Mutations in a minibinder against HndA

The target is the bacterial NADP-reducing hydrogenase subunit HndA: METCVCVCNGEDELTKQLDKVIDEYRGQPSGLIQVLTKAQNLVGYLPKWVQVRIAQGLGLSLQEVYGVCTFYAFFSLIPKGRHKVSVCAGTACYVKGSQMIVKTLREVLGVKPGQTTEDSRFTVELVRCIGACGLAPAVIMDGKDVHGRLTPELIPAVLGEYK

The starting design is an 81-residue minibinder: GRENRRMKRRLETYLRALKEGKVRTKEEILEVAMMAYYARYYMYEYVVDNEISEEEERIIIRIFQLLEEIFELLDEAEANQ

Here is the predicted structure of the unmutated complex.
Amino acid sequence: METCVCVCNGEDELTKQLDKVIDEYRGQPSGLIQVLTKAQNLVGYLPKWVQVRIAQGLGLSLQEVYGVCTFYAFFSLIPKGRHKVSVCAGTACYVKGSQMIVKTLREVLGVKPGQTTEDSRFTVELVRCIGACGLAPAVIMDGKDVHGRLTPELIPAVLGEYK
Amino acid sequence: GRENRRMKRRLETYLRALKEGKVRTKEEILEVAMMAYYARYYMYEYVVDNEISEEEERIIIRIFQLLEEIFELLDEAEANQ
């Protein structure tokens, strides 16, 4: 005898909210990017079950939806990591060496911007200039902790603060 | 290289369209935003993976400047919806 414990209240509500997003564009394939963006903000990423529902609602094939999800680095097919590493990608930051920060993160974490570490600890992303004067090159950890004037040598210690 | 000059020209076209008020609908705004987002990630992968000549670096800096302007104007266009 099996006990039914498969229903998750969070998933039922999430599915309803997703369906509301899809309904705004139902039958309108041209709304795909808007729906994917809203769905990712809602769910956190774009797993297959989300893609299937979007495809059905907009009248697209799953392959077309998947193709868009994989073409744009903005979309993520896996859950975000526990910590967000946001590298300032503004012109001043580039001139001051933010690409070396990105390179160091790839060497230390094994991921490129837009990707999440295999242990689900870090997701690396690029963000617009943080309005910083003399803080470049900088990262923002978890959307709040600014670490400025970084050098490659400082990065492992910064990452170590975030379990 | 030739791909970075093509990227620069494409971004210049988007910036002109934004300045002329031709990017108005939510769909148009999002399409430009996604292409600018893609361009930013592409350029960072490029500069990490390649040695950059002084001439090519000037093009790359201009691309980043264009991206900054594009994102600022996209914010304005979205706010005016």
């Amino acid at each position: 005898m099996e006990t039914c414990v498969c229903v998750c209240n969070g998933e039922d509500e999430l599915t309803k909210q997703l369906d509301k997003v899809i309904d705004e564009y139902r039958g309108q394939p041209s709304g795909l990017i808007q729906v994917l963006t809203k769905a990712q903000n809602l769910v956190g990423y774009l797993p297959k079950w989300v893609q299937v529902r979007i495809a059905q609602g907009l009248g697209l094939s799953l392959q077309e939806v998947y193709g868009v999800c994989t073409f744009y680095a903005f979309f993520s097919l896996i859950p975000k990591g526990r910590h967000k590493v946001s590298v300032c990608a503004g012109t001043a930051c580039y001139v001051k060496g933010s690409q070396m920060i990105v390179k160091t993160l790839r060497e230390v974490l094994g991921v490129k911007p837009g990707q999440t570490t295999e242990d689900s600890r870090f997701t690396v992303e690029l963000v617009r200039c943080i309005g910083a004067c003399g803080l470049a090159p900088a990262v923002i950890m978890d959307g709040k902790d600014v670490h400025g004037r970084l050098t490659p040598e400082l990065i492992p210690a910064v990452l170590g603060e975030y379990k | 290289g030739r791909e970075n000059r093509r990227m620069k020209r494409r971004l210049e076209t988007y910036l002109r369209a934004l300045k002329e008020g031709k990017v108005r609908t939510k769909e148009e705004i999002l399409e430009v935003a996604m292409m600018a987002y893609y361009a930013r990630y592409y350029m960072y992968e490029y500069v990490v993976d390649n040695e950059i000549s002084e001439e090519e670096e000037r093009i790359i800096i201009r691309i980043f400047q264009l991206l900054e302007e594009i994102f600022e104007l996209l914010d304005e266009a979205e706010a005016n919806q």

All structures and binding effects here come from computation, not from measurement.

The first mutant combines Y44I and V48F in helix 2 and is a far poorer predicted binder than the starting design, which remains the incumbent. The binder's Tyr44 lies against target Ala89, Ser98, Gln99, Val102 and Leu126, and its Val48, one turn along, meets target Gln99, Val102 and Lys103. The mutant cannot be placed reliably on the target. Isoleucine may leave the ring's space unfilled, or phenylalanine may crowd a site suited to valine, but the effects cannot be separated.

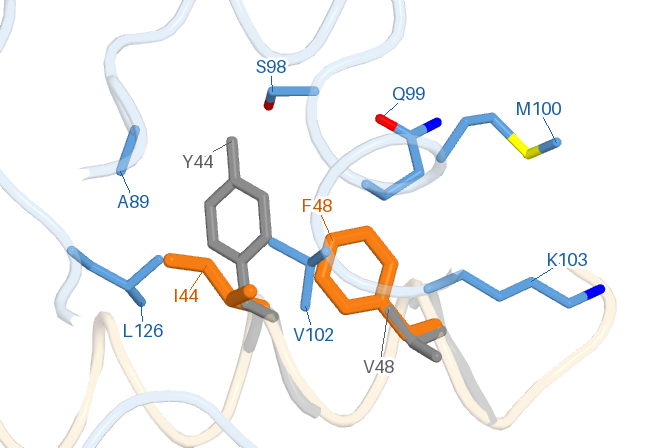
Y44I and V48F, laid onto the incumbent's pose, with old side chains gray, new ones orange, and target residues including Gln99, Val102 and Leu126 blue. Each close-up shows one of several predicted models, with close polar atoms joined by dashes; the discussion ignores those that don't recur across predictions.

E57Q, in helix 3, greatly reduces predicted binding. The binder's Glu57 only grazes target Tyr94, yet with glutamine there is no dependable model of the complex. The mutation removes a negative charge while keeping nearly the same shape, so electrostatics may matter, but the contacts do not explain so large a loss.

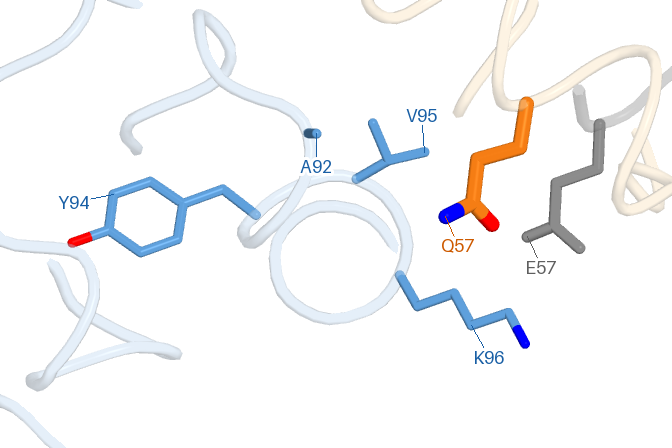
E57Q with target Ala92, Tyr94, Val95 and Lys96.

With E45I in helix 2, the design is a much poorer predicted binder. The binder's Glu45 rests against target Lys112 and forms a salt bridge with it. Isoleucine cannot pair with that charge, which plausibly explains why the mutant finds no convincing position.

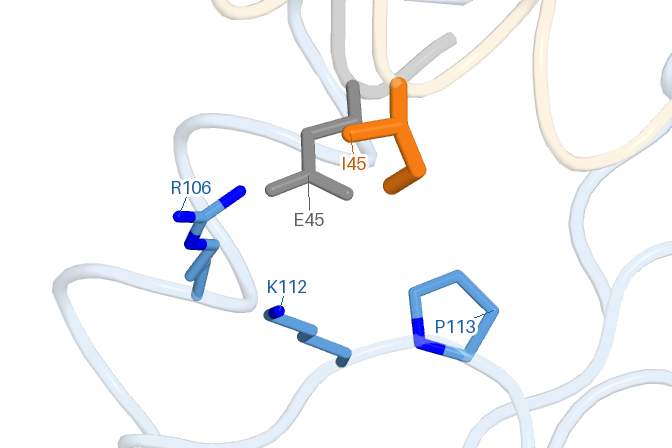
E45I with target Arg106, Lys112 and Pro113.

Y37K, also in helix 2, leaves predicted binding essentially unchanged, and the incumbent stays. Lysine lies against target Phe74 as the tyrosine does, although the binder's Met34 loses touch with target Tyr72 and Phe74. The aromatic ring seems dispensable here, perhaps because the hydrocarbon stretch of lysine supplies enough nonpolar surface.

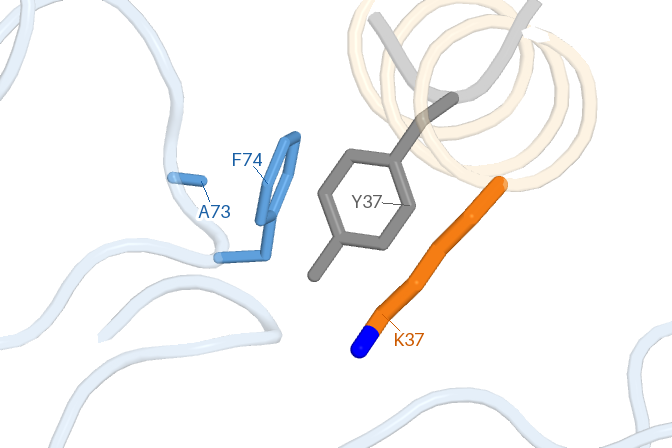
Y37K with target Ala73 and Phe74.

Predicted binding is sharply reduced by E68S in helix 3. The binder's Glu68 sits against target Thr91 and hydrogen-bonds to both its backbone and its side chain, whereas the serine mutant has no well-defined placement. A carboxylate can accept both bonds at once, and serine is probably too short, and too weak an acceptor, to replace it.

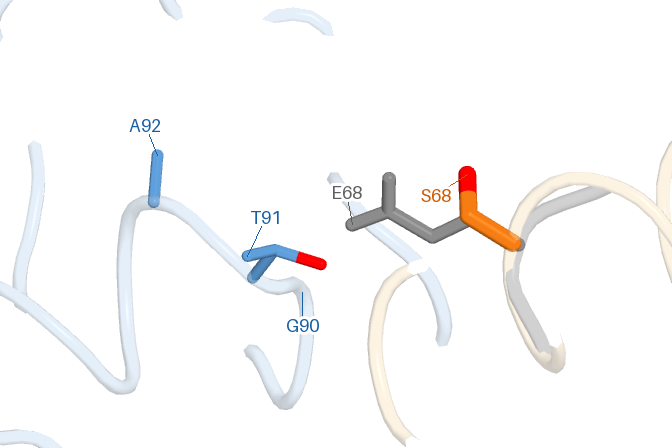
E68S, laid onto the incumbent's pose, with target Gly90, Thr91 and Ala92.

Pairing L30F in helix 2 with E68A in helix 3 gives a far poorer predicted binder. In the incumbent, Leu30 touches target Gln34 and Glu68 holds target Thr91; the mutant's binding geometry is uncertain. Alanine has no side-chain hydrogen bonds to offer, and the serine result suggests that this could suffice for the loss. The effect of phenylalanine alone remains unknown.

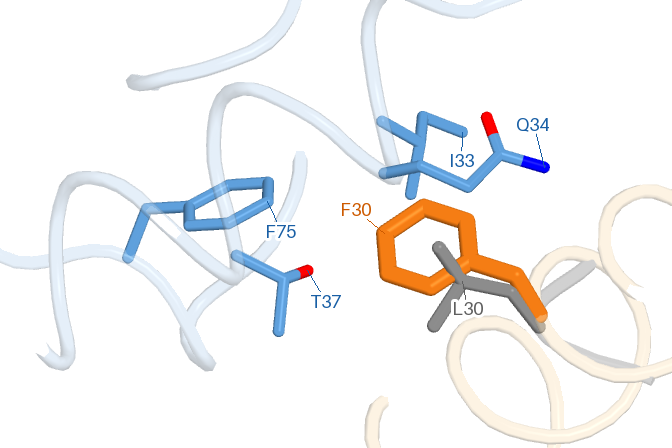
L30F, laid onto the incumbent's pose, with target Ile33, Gln34, Thr37 and Phe75.

Y41V, in helix 2, strongly reduces predicted binding. The binder's Tyr41 contacts target Pro113, Glu125 and Leu126 and hydrogen-bonds to the Leu126 backbone, while valine hardly reaches Leu126. Binder residues Glu27, Met34 and Glu45 also lose their packing against target Gln34, Phe75 and Lys112, respectively. The tyrosine's reach and hydrogen bond appear to help seat the whole helix.

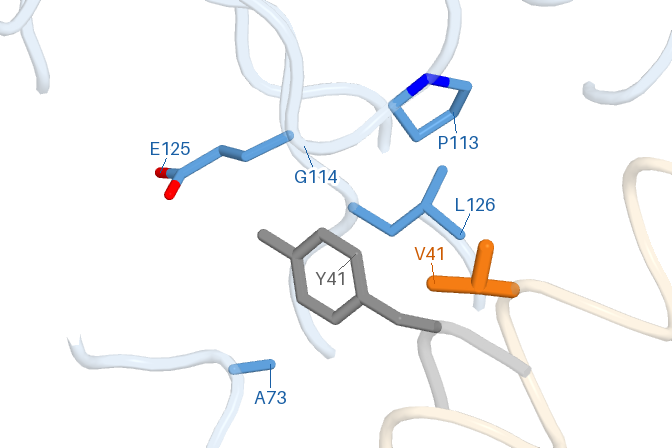
Y41V with target Ala73, Pro113, Gly114, Glu125 and Leu126.

The helix 2 mutant carrying Y44Q and E45R is a much poorer predicted binder. It gives up the ring that spans the target from Ala89 to Val102, and it puts a positive charge where the incumbent pairs with target Lys112. No trustworthy complex emerges. Lost packing and charge repulsion are both reasonable explanations, and either could dominate.

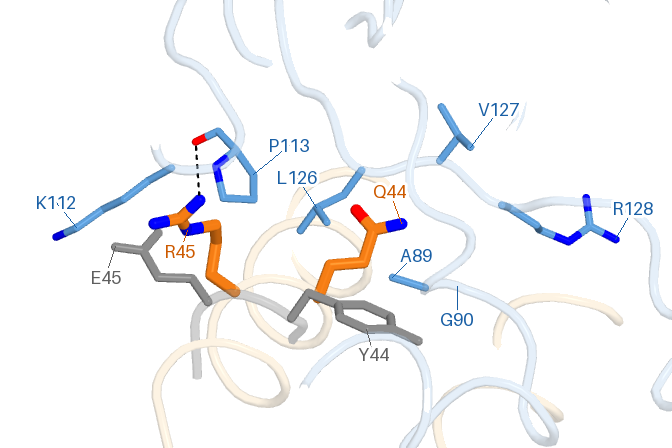
Y44Q and E45R with target residues including Ala89, Lys112, Leu126 and Arg128.

Together, E27H in helix 2 and D75Q in helix 3 reduce predicted binding. The binder's Glu27 touches target Gln34, but histidine finds no lasting partner. At binder position 75, the salt bridge to target Arg128 becomes a hydrogen bond from a neutral amide. Each mutation removes an acid and loosens a contact at one end of the interface, so both may contribute.

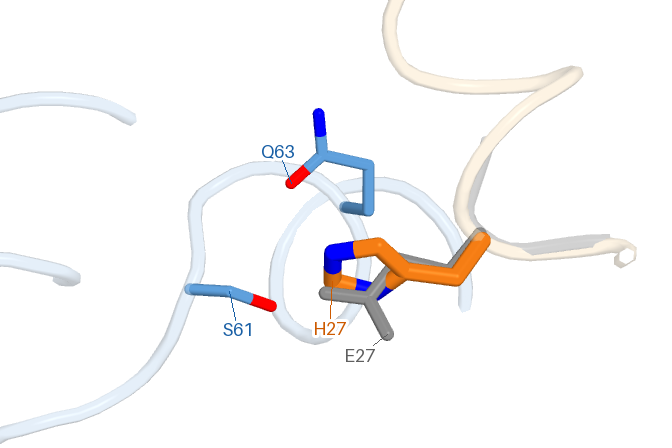
E27H, with the incumbent laid onto the mutant's pose, alongside target Ser61 and Gln63.

I61N, in helix 3, makes a far poorer predicted binder. The binder's Ile61 joins its Ile60 and Phe64 in a nonpolar cluster around target Tyr94. With asparagine, the model cannot settle on a bound arrangement. A polar amide is costly to bury without hydrogen-bond partners, which probably makes it a poor neighbor for this ring.

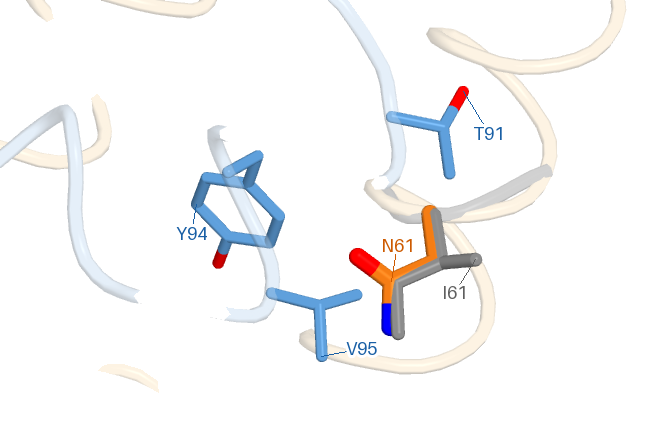
I61N, laid onto the incumbent's pose, with target Thr91, Tyr94 and Val95.

Predicted binding is about the same with Y38F in helix 2, and the mutation is not kept. The binder's Tyr38 merely brushes target Phe71, while phenylalanine is modelled against target Lys48 instead. The binder's Met34 and Tyr37 lose their contacts with target Tyr72 and Phe74, respectively. Neither the hydroxyl nor those contacts seem to count for much.

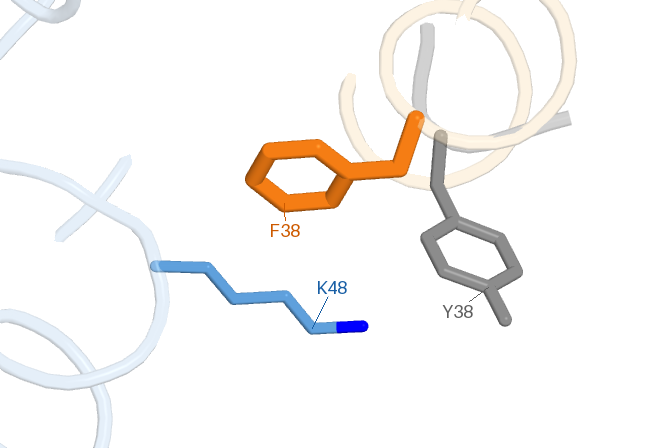
Y38F, with the incumbent laid onto the mutant's pose, alongside target Lys48.

E68D, in helix 3, gives a better predicted binder, which becomes the incumbent. Aspartate keeps both hydrogen bonds to target Thr91, though it no longer packs against that residue. It carries the same charge on a side chain one carbon shorter, so it may sacrifice less flexibility in making those bonds. The other changes offer no obvious benefit: binder Glu27 leaves target Gln34, binder Met34 leaves target Ile33 and Phe75, and binder Arg40 comes close to the like charge of target Arg128.

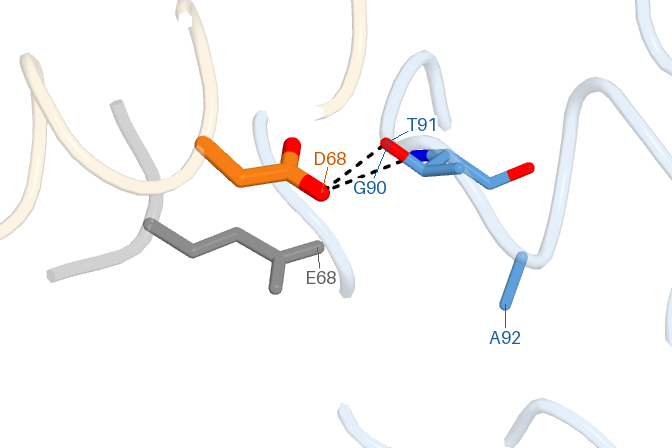
E68D with target Gly90, Thr91 and Ala92.

Against this new incumbent, F64S with D68L in helix 3 greatly reduces predicted binding. The binder's Phe64 lies against target Thr91 and Tyr94 and makes a backbone hydrogen bond with Thr91, next to the bonds from binder Asp68. Serine removes the ring and leucine removes the carboxylate, and the mutant has no reliable docked position. Either loss could undo the hold on this part of the target.

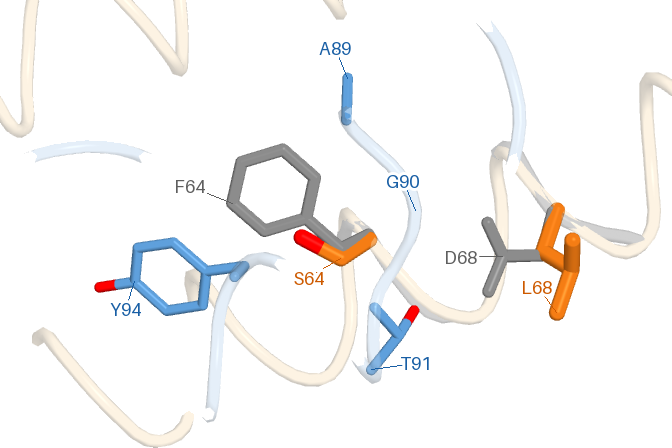
F64S and D68L, laid onto the incumbent's pose, with target Ala89, Gly90, Thr91 and Tyr94.

The combination of D68Q and D75E, both in helix 3, is a much poorer predicted binder. The binder's Gln68 still hydrogen-bonds to target Thr91 but loses the bond to its backbone. The binder's Glu75 preserves the salt bridge with target Arg128, while its Phe71 comes away from that arginine. The result fits a preference for an acid at position 68, although the longer side chain at 75 may share the blame.

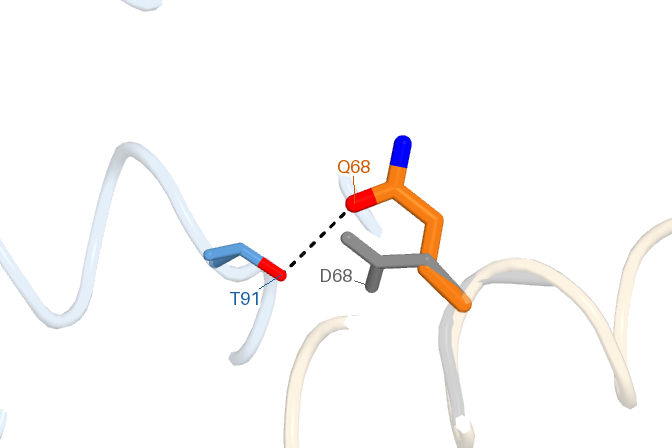
D68Q, with the incumbent laid onto the mutant's pose, alongside target Thr91.

E45D, in helix 2, leaves predicted binding much as it is and is not carried forward. Aspartate retains the packing and salt bridge with target Lys112 and adds a bridge to target Arg106. Binder Tyr37 and Glu57 gain contacts with target Phe74 and Tyr94, respectively, and binder Arg40 is no longer close to target Arg128. These apparent gains bring no net advantage. Set beside E45I, the result suggests that charge matters more here than length.

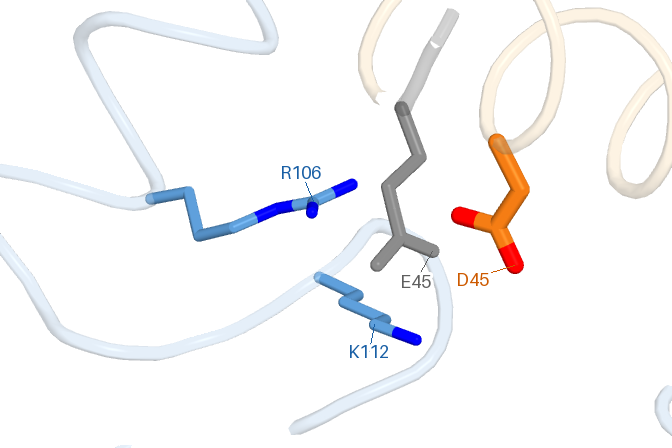
E45D with target Arg106 and Lys112.

With F64Y in helix 3, predicted binding is heavily reduced. Tyrosine keeps the packing against target Thr91 and Tyr94 and the backbone hydrogen bond to Thr91, and binder Met34 and Tyr37 even gain contacts with target Ile33 and Phe74. The contacts therefore do not account for the loss. One possibility is that the added hydroxyl is awkward to accommodate in a snug nonpolar site.

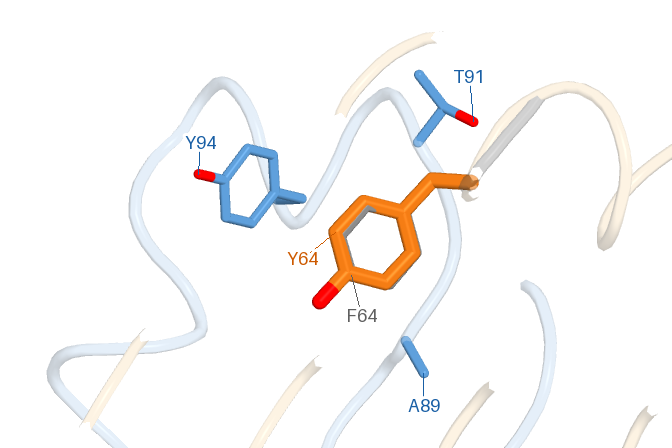
F64Y, with the incumbent laid onto the mutant's pose, alongside target Ala89, Thr91 and Tyr94.

E31Q and E45D together, in helix 2, leave predicted binding about level, so the incumbent stands. The binder's Glu31 has no consistent partner, and glutamine just skims target Ile33. The binder's Asp45 now pairs with target Arg106 in place of Lys112. Again binder Tyr37 meets target Phe74, and binder Arg40 parts from target Arg128. An acid at position 45 can apparently use either basic neighbor.

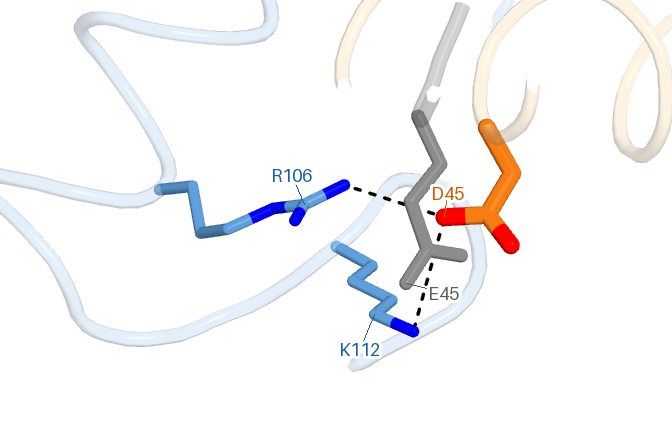
E45D in the double mutant, with target Arg106 and Lys112.

Y38S with R40M, both in helix 2, improves predicted binding, and this mutant becomes the incumbent. The binder's Tyr38 has no stable contact in the previous incumbent, and serine lightly touches target Phe71, Tyr72 and Ala73. At binder position 40, methionine keeps the arginine's contacts with target Ala89 and Leu126 and adds Val127, while giving up a hydrogen bond to the Leu126 backbone and the positive charge near target Arg128. Elsewhere, binder Tyr44 gains a hydrogen bond to target Ser98, binder Glu57 settles against target Tyr94, and binder Glu45 loses its packing against target Lys112. A neutral, nonpolar side chain plausibly suits position 40, but neither mutation is tested alone, and separating the two arginines brings no gain in the E45D mutants.

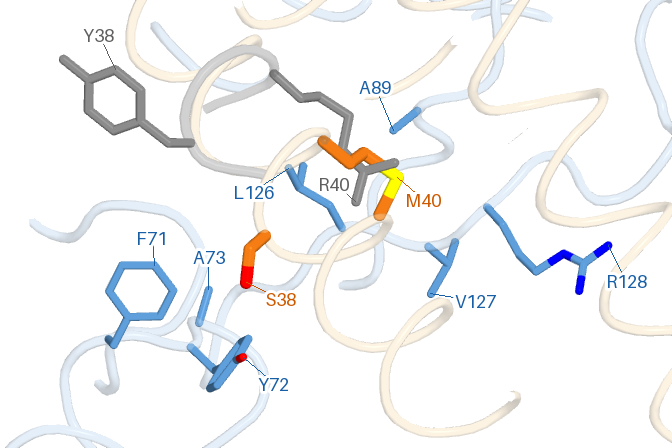
Y38S and R40M with target Phe71, Tyr72, Ala73, Ala89, Leu126, Val127 and Arg128.

The best design overall carries Y38S, R40M and E68D, has a confidently modelled interface, and is a better predicted binder than the start: GRENRRMKRRLETYLRALKEGKVRTKEEILEVAMMAYSAMYYMYEYVVDNEISEEEERIIIRIFQLLDEIFELLDEAEANQ

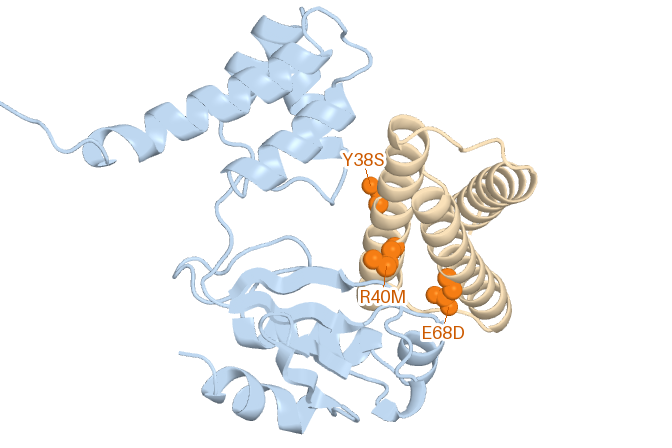
The final complex, with the target pale blue, the binder pale orange, and the side chains changed by Y38S, R40M and E68D as orange spheres.

On binder helix 3, the predictions favor an acid at 68, preferably aspartate, bonded to both the backbone and side chain of target Thr91. They also favor nonpolar Ile61 and Phe64 against target Tyr94, with Glu57 retained nearby. On helix 2, they favor Tyr41 reaching the backbone of target Leu126, and either acid at 45 facing target Lys112 or Arg106. Paired mutations give less direct support for binder Tyr44 and Val48 against the target's Gln99 and Val102, Met40 against its Ala89, Leu126 and Val127, and Asp75 beside its Arg128.

Binder positions 31, 37 and 38 appear more tolerant. The changes to avoid, on these predictions, are removing the charge at 45, 57 or 68, shrinking Tyr41, and adding polar groups at 61 or 64, where even one extra hydroxyl on Phe64 carries a large predicted cost.